The target was a host attachment protein from Alphaproteobacteria.

Target sequence: MKPVRTLVLIANEREARILENAGVGKGLAELSSLDASAINSEAIEYADTPGRSRAAPGTARHGFEPPTSERRQARDAFAAHVLDALHAQAAKGGHERLILAAPPKMLGELRGGLGQLADKVTGSLDKDIVKVPARDLPRHFEAIAAF

Starting binder: MSLKERIEDILYEVVDEFKEEFDDEEIKKLFSEKEVEKLLNFLYLLAKQYISPEEALYKVLDYIFAYYEEDLDEEEDIKKLKKIKKKFFKKYFQ

Folding the sequences together gives this model.
Amino acid sequence: MKPVRTLVLIANEREARILENAGVGKGLAELSSLDASAINSEAIEYADTPGRSRAAPGTARHGFEPPTSERRQARDAFAAHVLDALHAQAAKGGHERLILAAPPKMLGELRGGLGQLADKVTGSLDKDIVKVPARDLPRHFEAIAAF
Amino acid sequence: MSLKERIEDILYEVVDEFKEEFDDEEIKKLFSEKEVEKLLNFLYLLAKQYISPEEALYKVLDYIFAYYEEDLDEEEDIKKLKKIKKKFFKKYFQ
């Protein structure tokens, strides 16, 4: 019987980690990681650039955007980048399952952008566990997966 | 009543309570029909992770409050949300 291979995405609004489980009891091995700092420098044109405040290209001139809108835009931009990386890992093939962990809003955004990968999702956690060492991660998933 | 119908009822009851408790127009944007529908569809997916309907409802209710708390910046608003959370958990799971 062939072991079930699982792709695991752990993210928050600033960091993401893509890991693999190669079968029950095999733990988690990190495949890649991402940091929002590279995306923030590309995606944000507001108070840190000439012209002071803008939320997005083409927006009519207004006052400063509220902090919640700015946070949402940064989260959505990072989520899109994370999804691109996840699709790249999935395109290498061989994973039957996908498991996600992220804070509520980030989790919703990630799940909404999965496309064809959505059918592979067997579980999710609405937790920020990005900083948890890989050897401790299986404990956090024990209700939804055996790693 | 089906699990999906129970989830929908709980979400809209929470949203109605939020609309009564939060008068700030920026906060009220979190409860637009489009935003609530997006959340509802995710709650259906979340509930599928659980075999027990009662566990699923518990996790769904917990997620709803965590979801809205993320958008609140002011300590007073977060305290108000947590008070509402305690009310709903007492109502449904005491």

Nothing was measured for binding, and every structure and effect described here came from a model that predicts structures.

The first design changed Y to R at position 67, in the binder's fourth helix, and the modelled interface deteriorated. Y67 had rested against the target's P104 and K105, and with arginine the binder could not be placed reliably. Trading a flat ring for a positive charge beside a lysine may have cost packing and added repulsion.

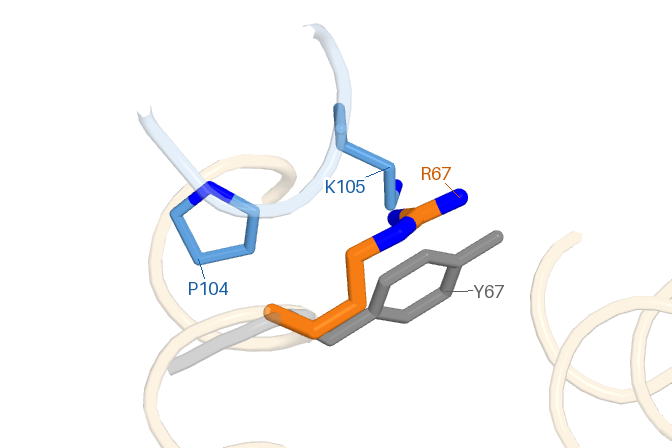
Y to R at position 67, overlaid on the earlier pose by target P104 and K105, with the old side chain gray, the new one orange and target residues blue. In every panel, a dashed line is a polar contact in that particular model; only those that persist from model to model count as bonds in the text.

Changing E to D at position 35, in the starting binder's third helix, left the modelled interface about as good as before. E35 had formed a salt bridge with the target's R72, while the shorter aspartate made no consistent contact. That bridge therefore seemed to contribute little. The starting binder remained the running best.

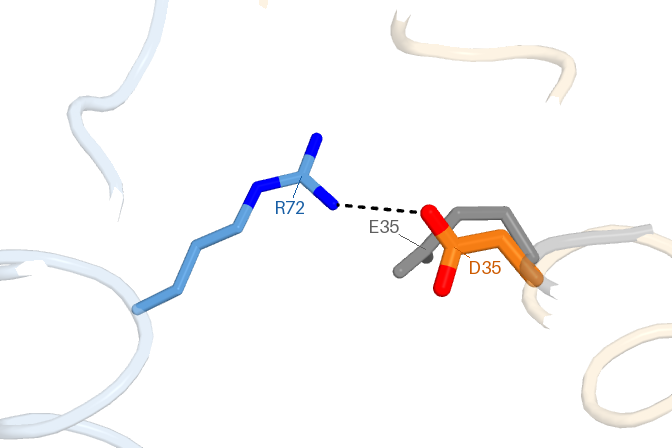
E to D at position 35 near target R72, with the old binder overlaid on the new pose.

A change of L to Y at position 45, also in the third helix, was expected to hurt. The leucine had lain against the target's R111, whose long side chain offers a partly nonpolar surface. With tyrosine, the model settled on no trustworthy arrangement. The ring may have been too bulky for the space, and the change was dropped.

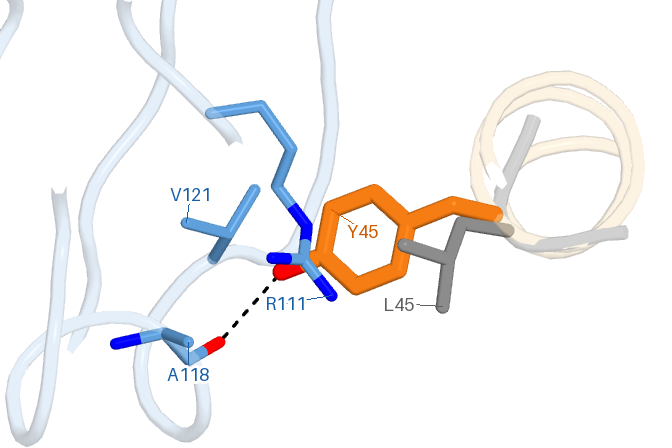
L to Y at position 45, with target R111, A118 and V121.

The next design combined E to I at position 35, F to Y at position 42 and Y to N at position 67, and it was expected to be a weaker binder. It removed the charge that paired with the target's R72, added a hydroxyl to the third-helix ring touching L107 and R111, and took away the ring over P104 and K105. Its placement was uncertain, and no single change could be blamed. None was kept.

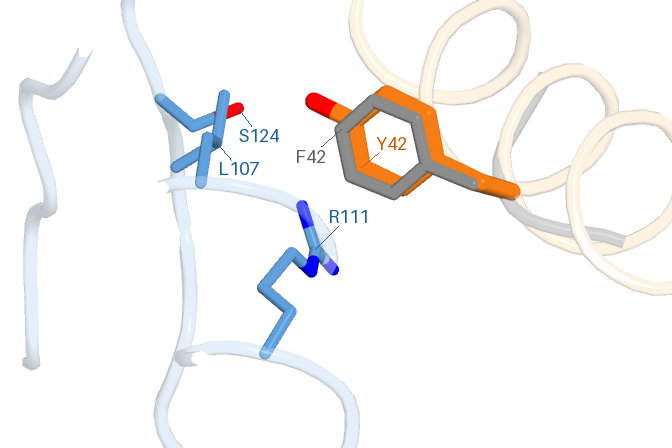
F to Y at position 42, overlaid on the earlier pose, with target L107, R111 and S124.

With D to E at position 71, in the loop after the binder's fourth helix, the modelled interface deteriorated. D71 had made a salt bridge with the target's K105. Glutamate kept the charge, yet no dependable complex emerged, which suggested that the side chain's length or its effect on the loop mattered. The aspartate stayed.

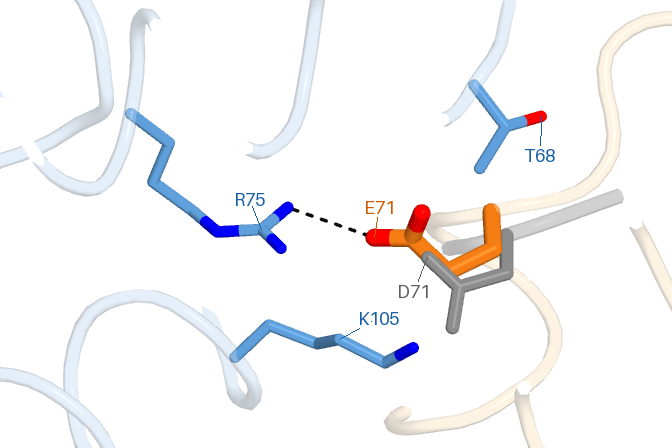
D to E at position 71, with target T68, R75 and K105.

Together, L to A at position 45, Y to E at position 67 and E to S at position 70 were expected to hurt. The binder's L45 had touched the target's R111, and Y67 had covered P104 and K105. E70, in the fourth helix, had also leaned on that pair and made hydrogen bonds involving the backbone with R71 and K105. The model could not position the variant with confidence, perhaps because so much packing surface had been removed at once. The starting binder was still the running best.

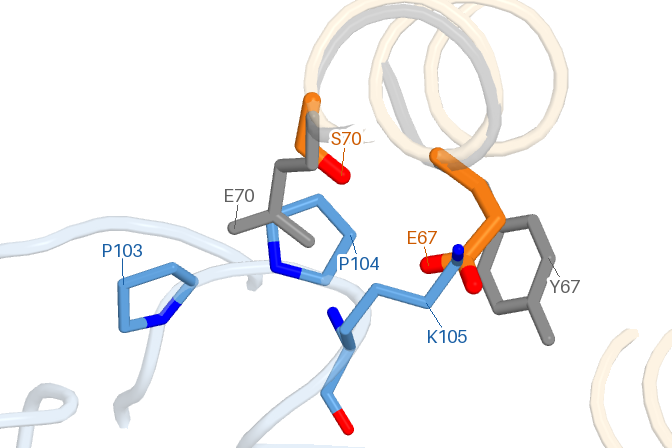
E to S at position 70 and Y to E at position 67, overlaid on the earlier pose, with target P103, P104 and K105.

Another design made the changes F to I at position 42, L to E at position 45 and D to N at position 73, and the modelled interface improved. The binder shifted on the target. Where F42 had met the target's L107 and R111, I42 sat against G108, a glycine that lets a neighboring helix come close. E45 only grazed R111, and loop position 73 remained in marginal contact with T68. Meanwhile, the binder's Q49 gained a hydrogen bond to R111. The benefit may have come from the new seating, but it could not be assigned to any one change. This design became the running best.

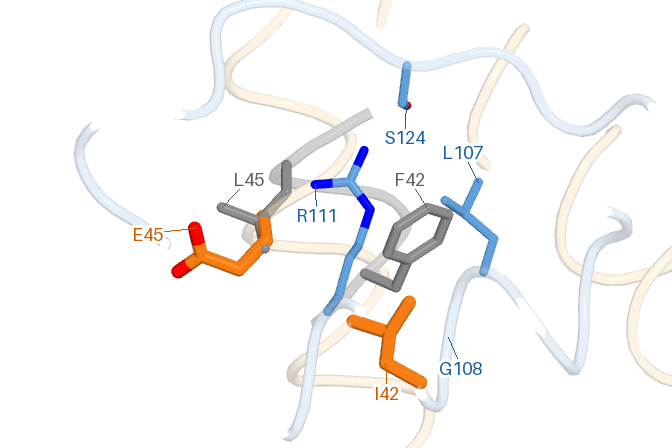
F to I at position 42 and L to E at position 45, with target L107, G108, R111 and S124.

On that background, I to T at position 42, Q to W at position 49 and A to F at position 66 gave what was expected to be a much weaker binder. I42 had fitted against the target's G108, and A66, in the fourth helix, against P104. Q49, in the third helix, had touched G123 and hydrogen-bonded to R111 and S124. No reliable binding arrangement was predicted. Crowding by the large rings or the loss of glutamine's polar contacts could have been responsible, as could the more polar threonine. All three changes were discarded.

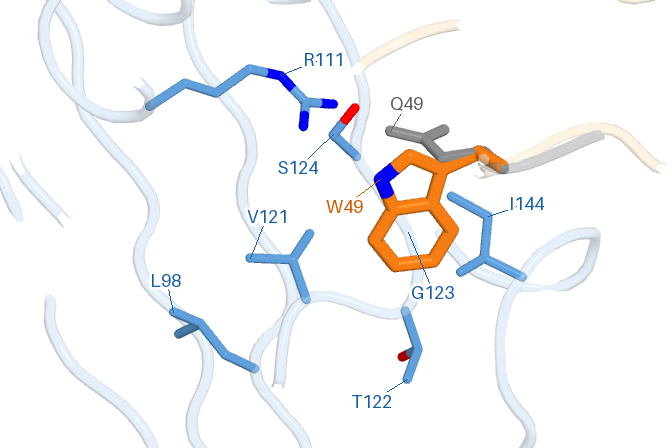
Q to W at position 49, overlaid on the earlier pose, with target L98, R111, V121, T122, G123, S124 and I144.

D to E at position 71 was then tried on the new running best, and the modelled interface deteriorated sharply. The aspartate had still been paired with the target's K105, and lengthening it again left the binder's position unresolved. A negative charge alone did not appear to be enough here on either background.

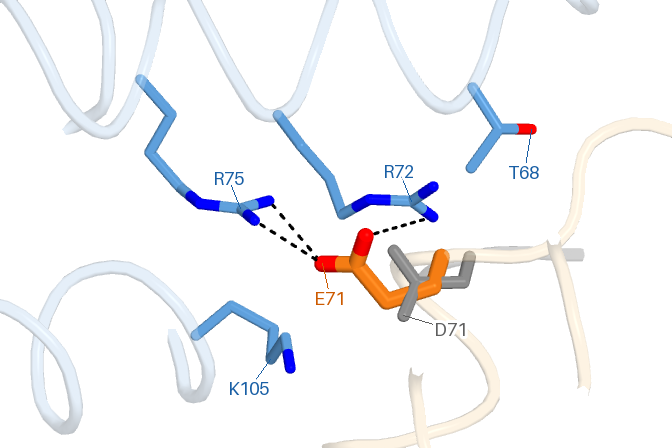
D to E at position 71, with target T68, R72, R75 and K105.

Changing E to F at position 70 was expected to hurt badly. The binder's E70 had sat near the target's E13, a like charge, but it had also pressed against P104 and K105 and hydrogen-bonded to the K105 backbone. Phenylalanine removed the repulsion along with the polar group, and the model found no convincing fit. The glutamate's contacts were probably worth more than its awkward neighbor cost, so it was retained.

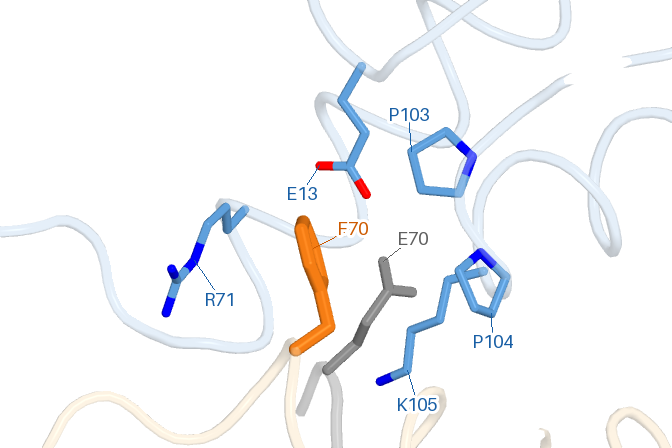
E to F at position 70, with target E13, R71, P103, P104 and K105.

A design with D to A at position 71 was expected to be a far weaker binder. Alanine could not replace the salt bridge to the target's K105, and the predicted complex became unreliable. Taken with the glutamate results, this suggested that the position needed both the charge and the short reach of aspartate. The running best was unchanged.

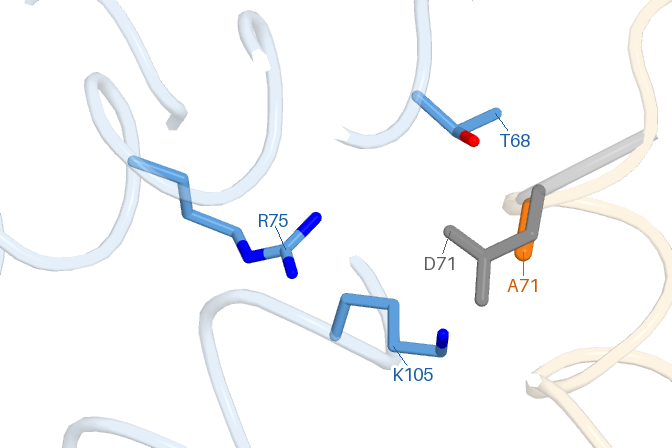
D to A at position 71, overlaid on the earlier pose, with target T68, R75 and K105.

When K to A at position 38, Y to L at position 67 and N to H at position 73 were combined, the modelled interface deteriorated greatly. K38, in the binder's third helix, had formed a salt bridge with the target's E109, Y67 had lain along K105, and N73 had only brushed T68. The variant had no well-defined place on the target. Losing the bridge or the ring was a plausible cause, though the effects could not be separated, and nothing was carried forward.

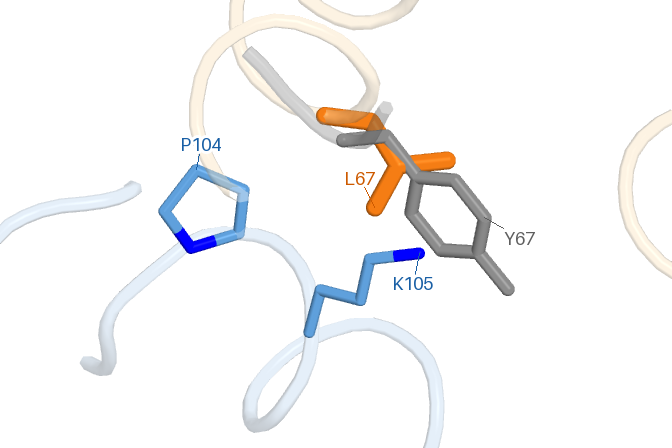
Y to L at position 67, with target P104 and K105.

On its own, Y to K at position 67 was expected to hurt severely. It replaced the ring against the target's K105 with another positive, flexible chain, and the binder could no longer be placed with any certainty. Designs with acidic, neutral polar or aliphatic residues here had also fared poorly, albeit alongside other changes. The shared loss was the tyrosine, whose broad face probably suited this surface. It stayed in the running best.

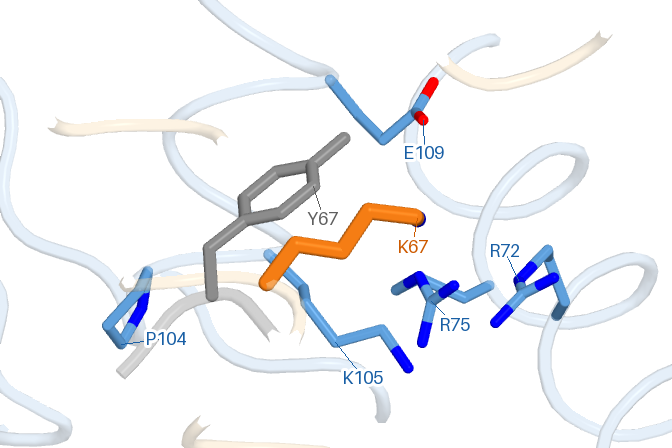
Y to K at position 67, with target R72, R75, P104, K105 and E109.

A change of L to D at position 30, in the binder's second helix, was expected to help. The leucine had scarcely reached the target's R72, whereas aspartate formed salt bridges with R72 and K105. The binder's D71 also gained salt bridges with the target's R71 and R75, although it came close to the like-charged E13. An acid evidently suited this strongly positive patch better than a hydrocarbon did. The design became the running best.

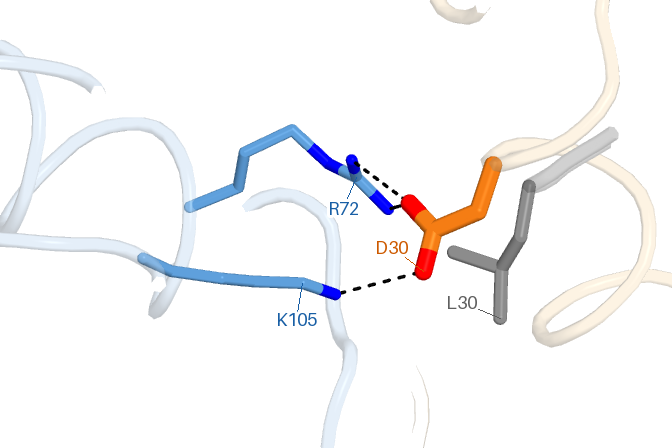
L to D at position 30, with target R72 and K105.

Building on it with Q to E at position 49 improved the modelled interface greatly. Glutamine had hydrogen-bonded to the target's R111 and S124 and touched G123. Glutamate turned the R111 contact into a salt bridge, kept G123 and S124, and added contact with V121 and a hydrogen bond to the S124 backbone. The likely advantage was a side chain of nearly the same shape that now complemented the arginine's charge. This became the new running best.

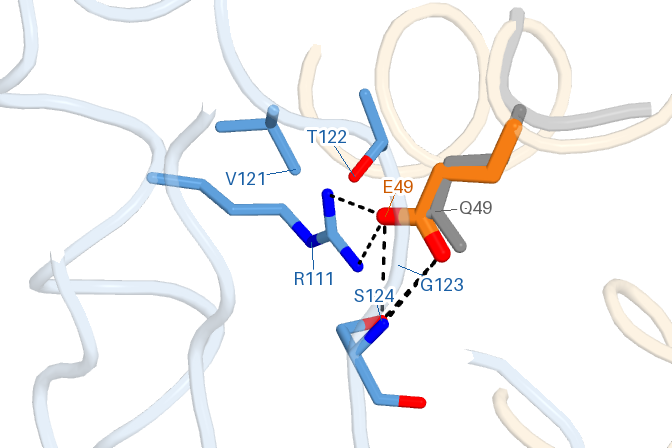
Q to E at position 49, with target R111, V121, T122, G123 and S124.

A design with I to F at position 42, E to Q at position 49 and Y to F at position 63 was expected to be a much weaker binder. F42 met the target's L107 and R111 in place of G108. Q49 held on to G123 and S124 but lost V121 and the R111 salt bridge. In the fourth helix, F63 still touched P104 and D126, but without a hydroxyl it lost the hydrogen bonds to the P104 and G108 backbone. The binder's L46 and A66 also lost contact with the target's R111 and P104, respectively. Since glutamate alone had helped so much at position 49, reversing it probably explained part of the decline. These changes were not kept.

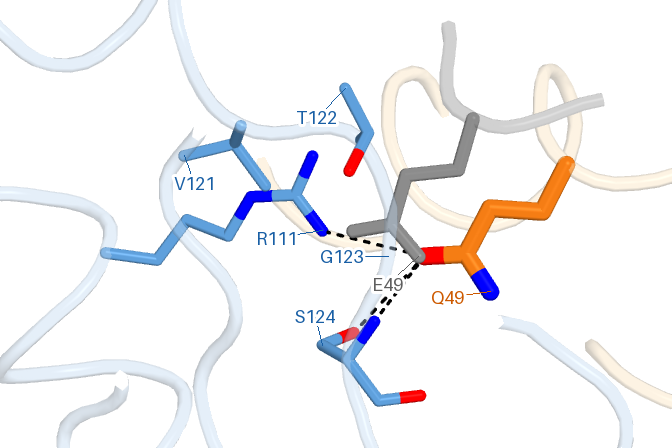
E to Q at position 49, with target R111, V121, T122, G123 and S124.

The best design overall carried L to D at position 30, F to I at position 42, L to E at position 45, Q to E at position 49 and D to N at position 73. Its interface was predicted with confidence, and it was expected to be a much stronger binder than the starting sequence.

Final binder: MSLKERIEDILYEVVDEFKEEFDDEEIKKDFSEKEVEKLLNILYELAKEYISPEEALYKVLDYIFAYYEEDLNEEEDIKKLKKIKKKFFKKYFQ

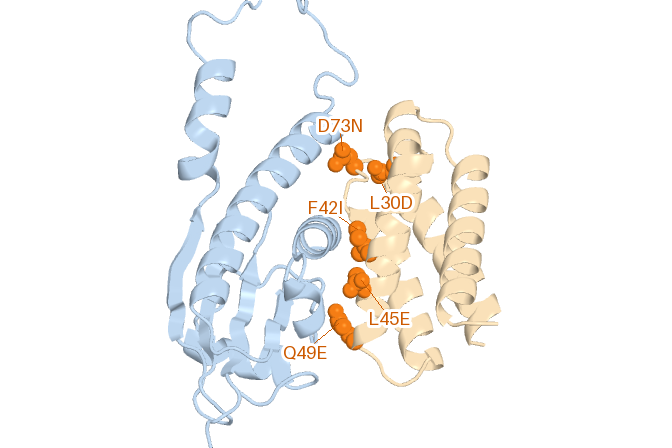
The whole final complex, with the target pale blue, the binder pale orange and the side chains that differ from the start as orange spheres.

The predictions favored a binder that met this target's positive charges with well-placed acids. The clearest cases were glutamate at binder position 49, facing the target's R111 and the V121 to S124 stretch, and aspartates at positions 30 and 71, facing the patch formed by R71, R72, R75 and K105. They also favored keeping the binder's Y67 and E70 against the target's P104 and K105. The binder's K38, I42, Y63 and A66 belonged to the preferred interface too, supplying a countercharge for the target's E109, close packing at G108 and P104, and hydrogen bonds to its backbone, but they were changed only in combinations. L46 lay against the target's R111 and was never varied. The changes to avoid, on these predictions, were a positive residue at binder position 67, a longer or uncharged one at 71, and an aromatic ring at 45 or 70.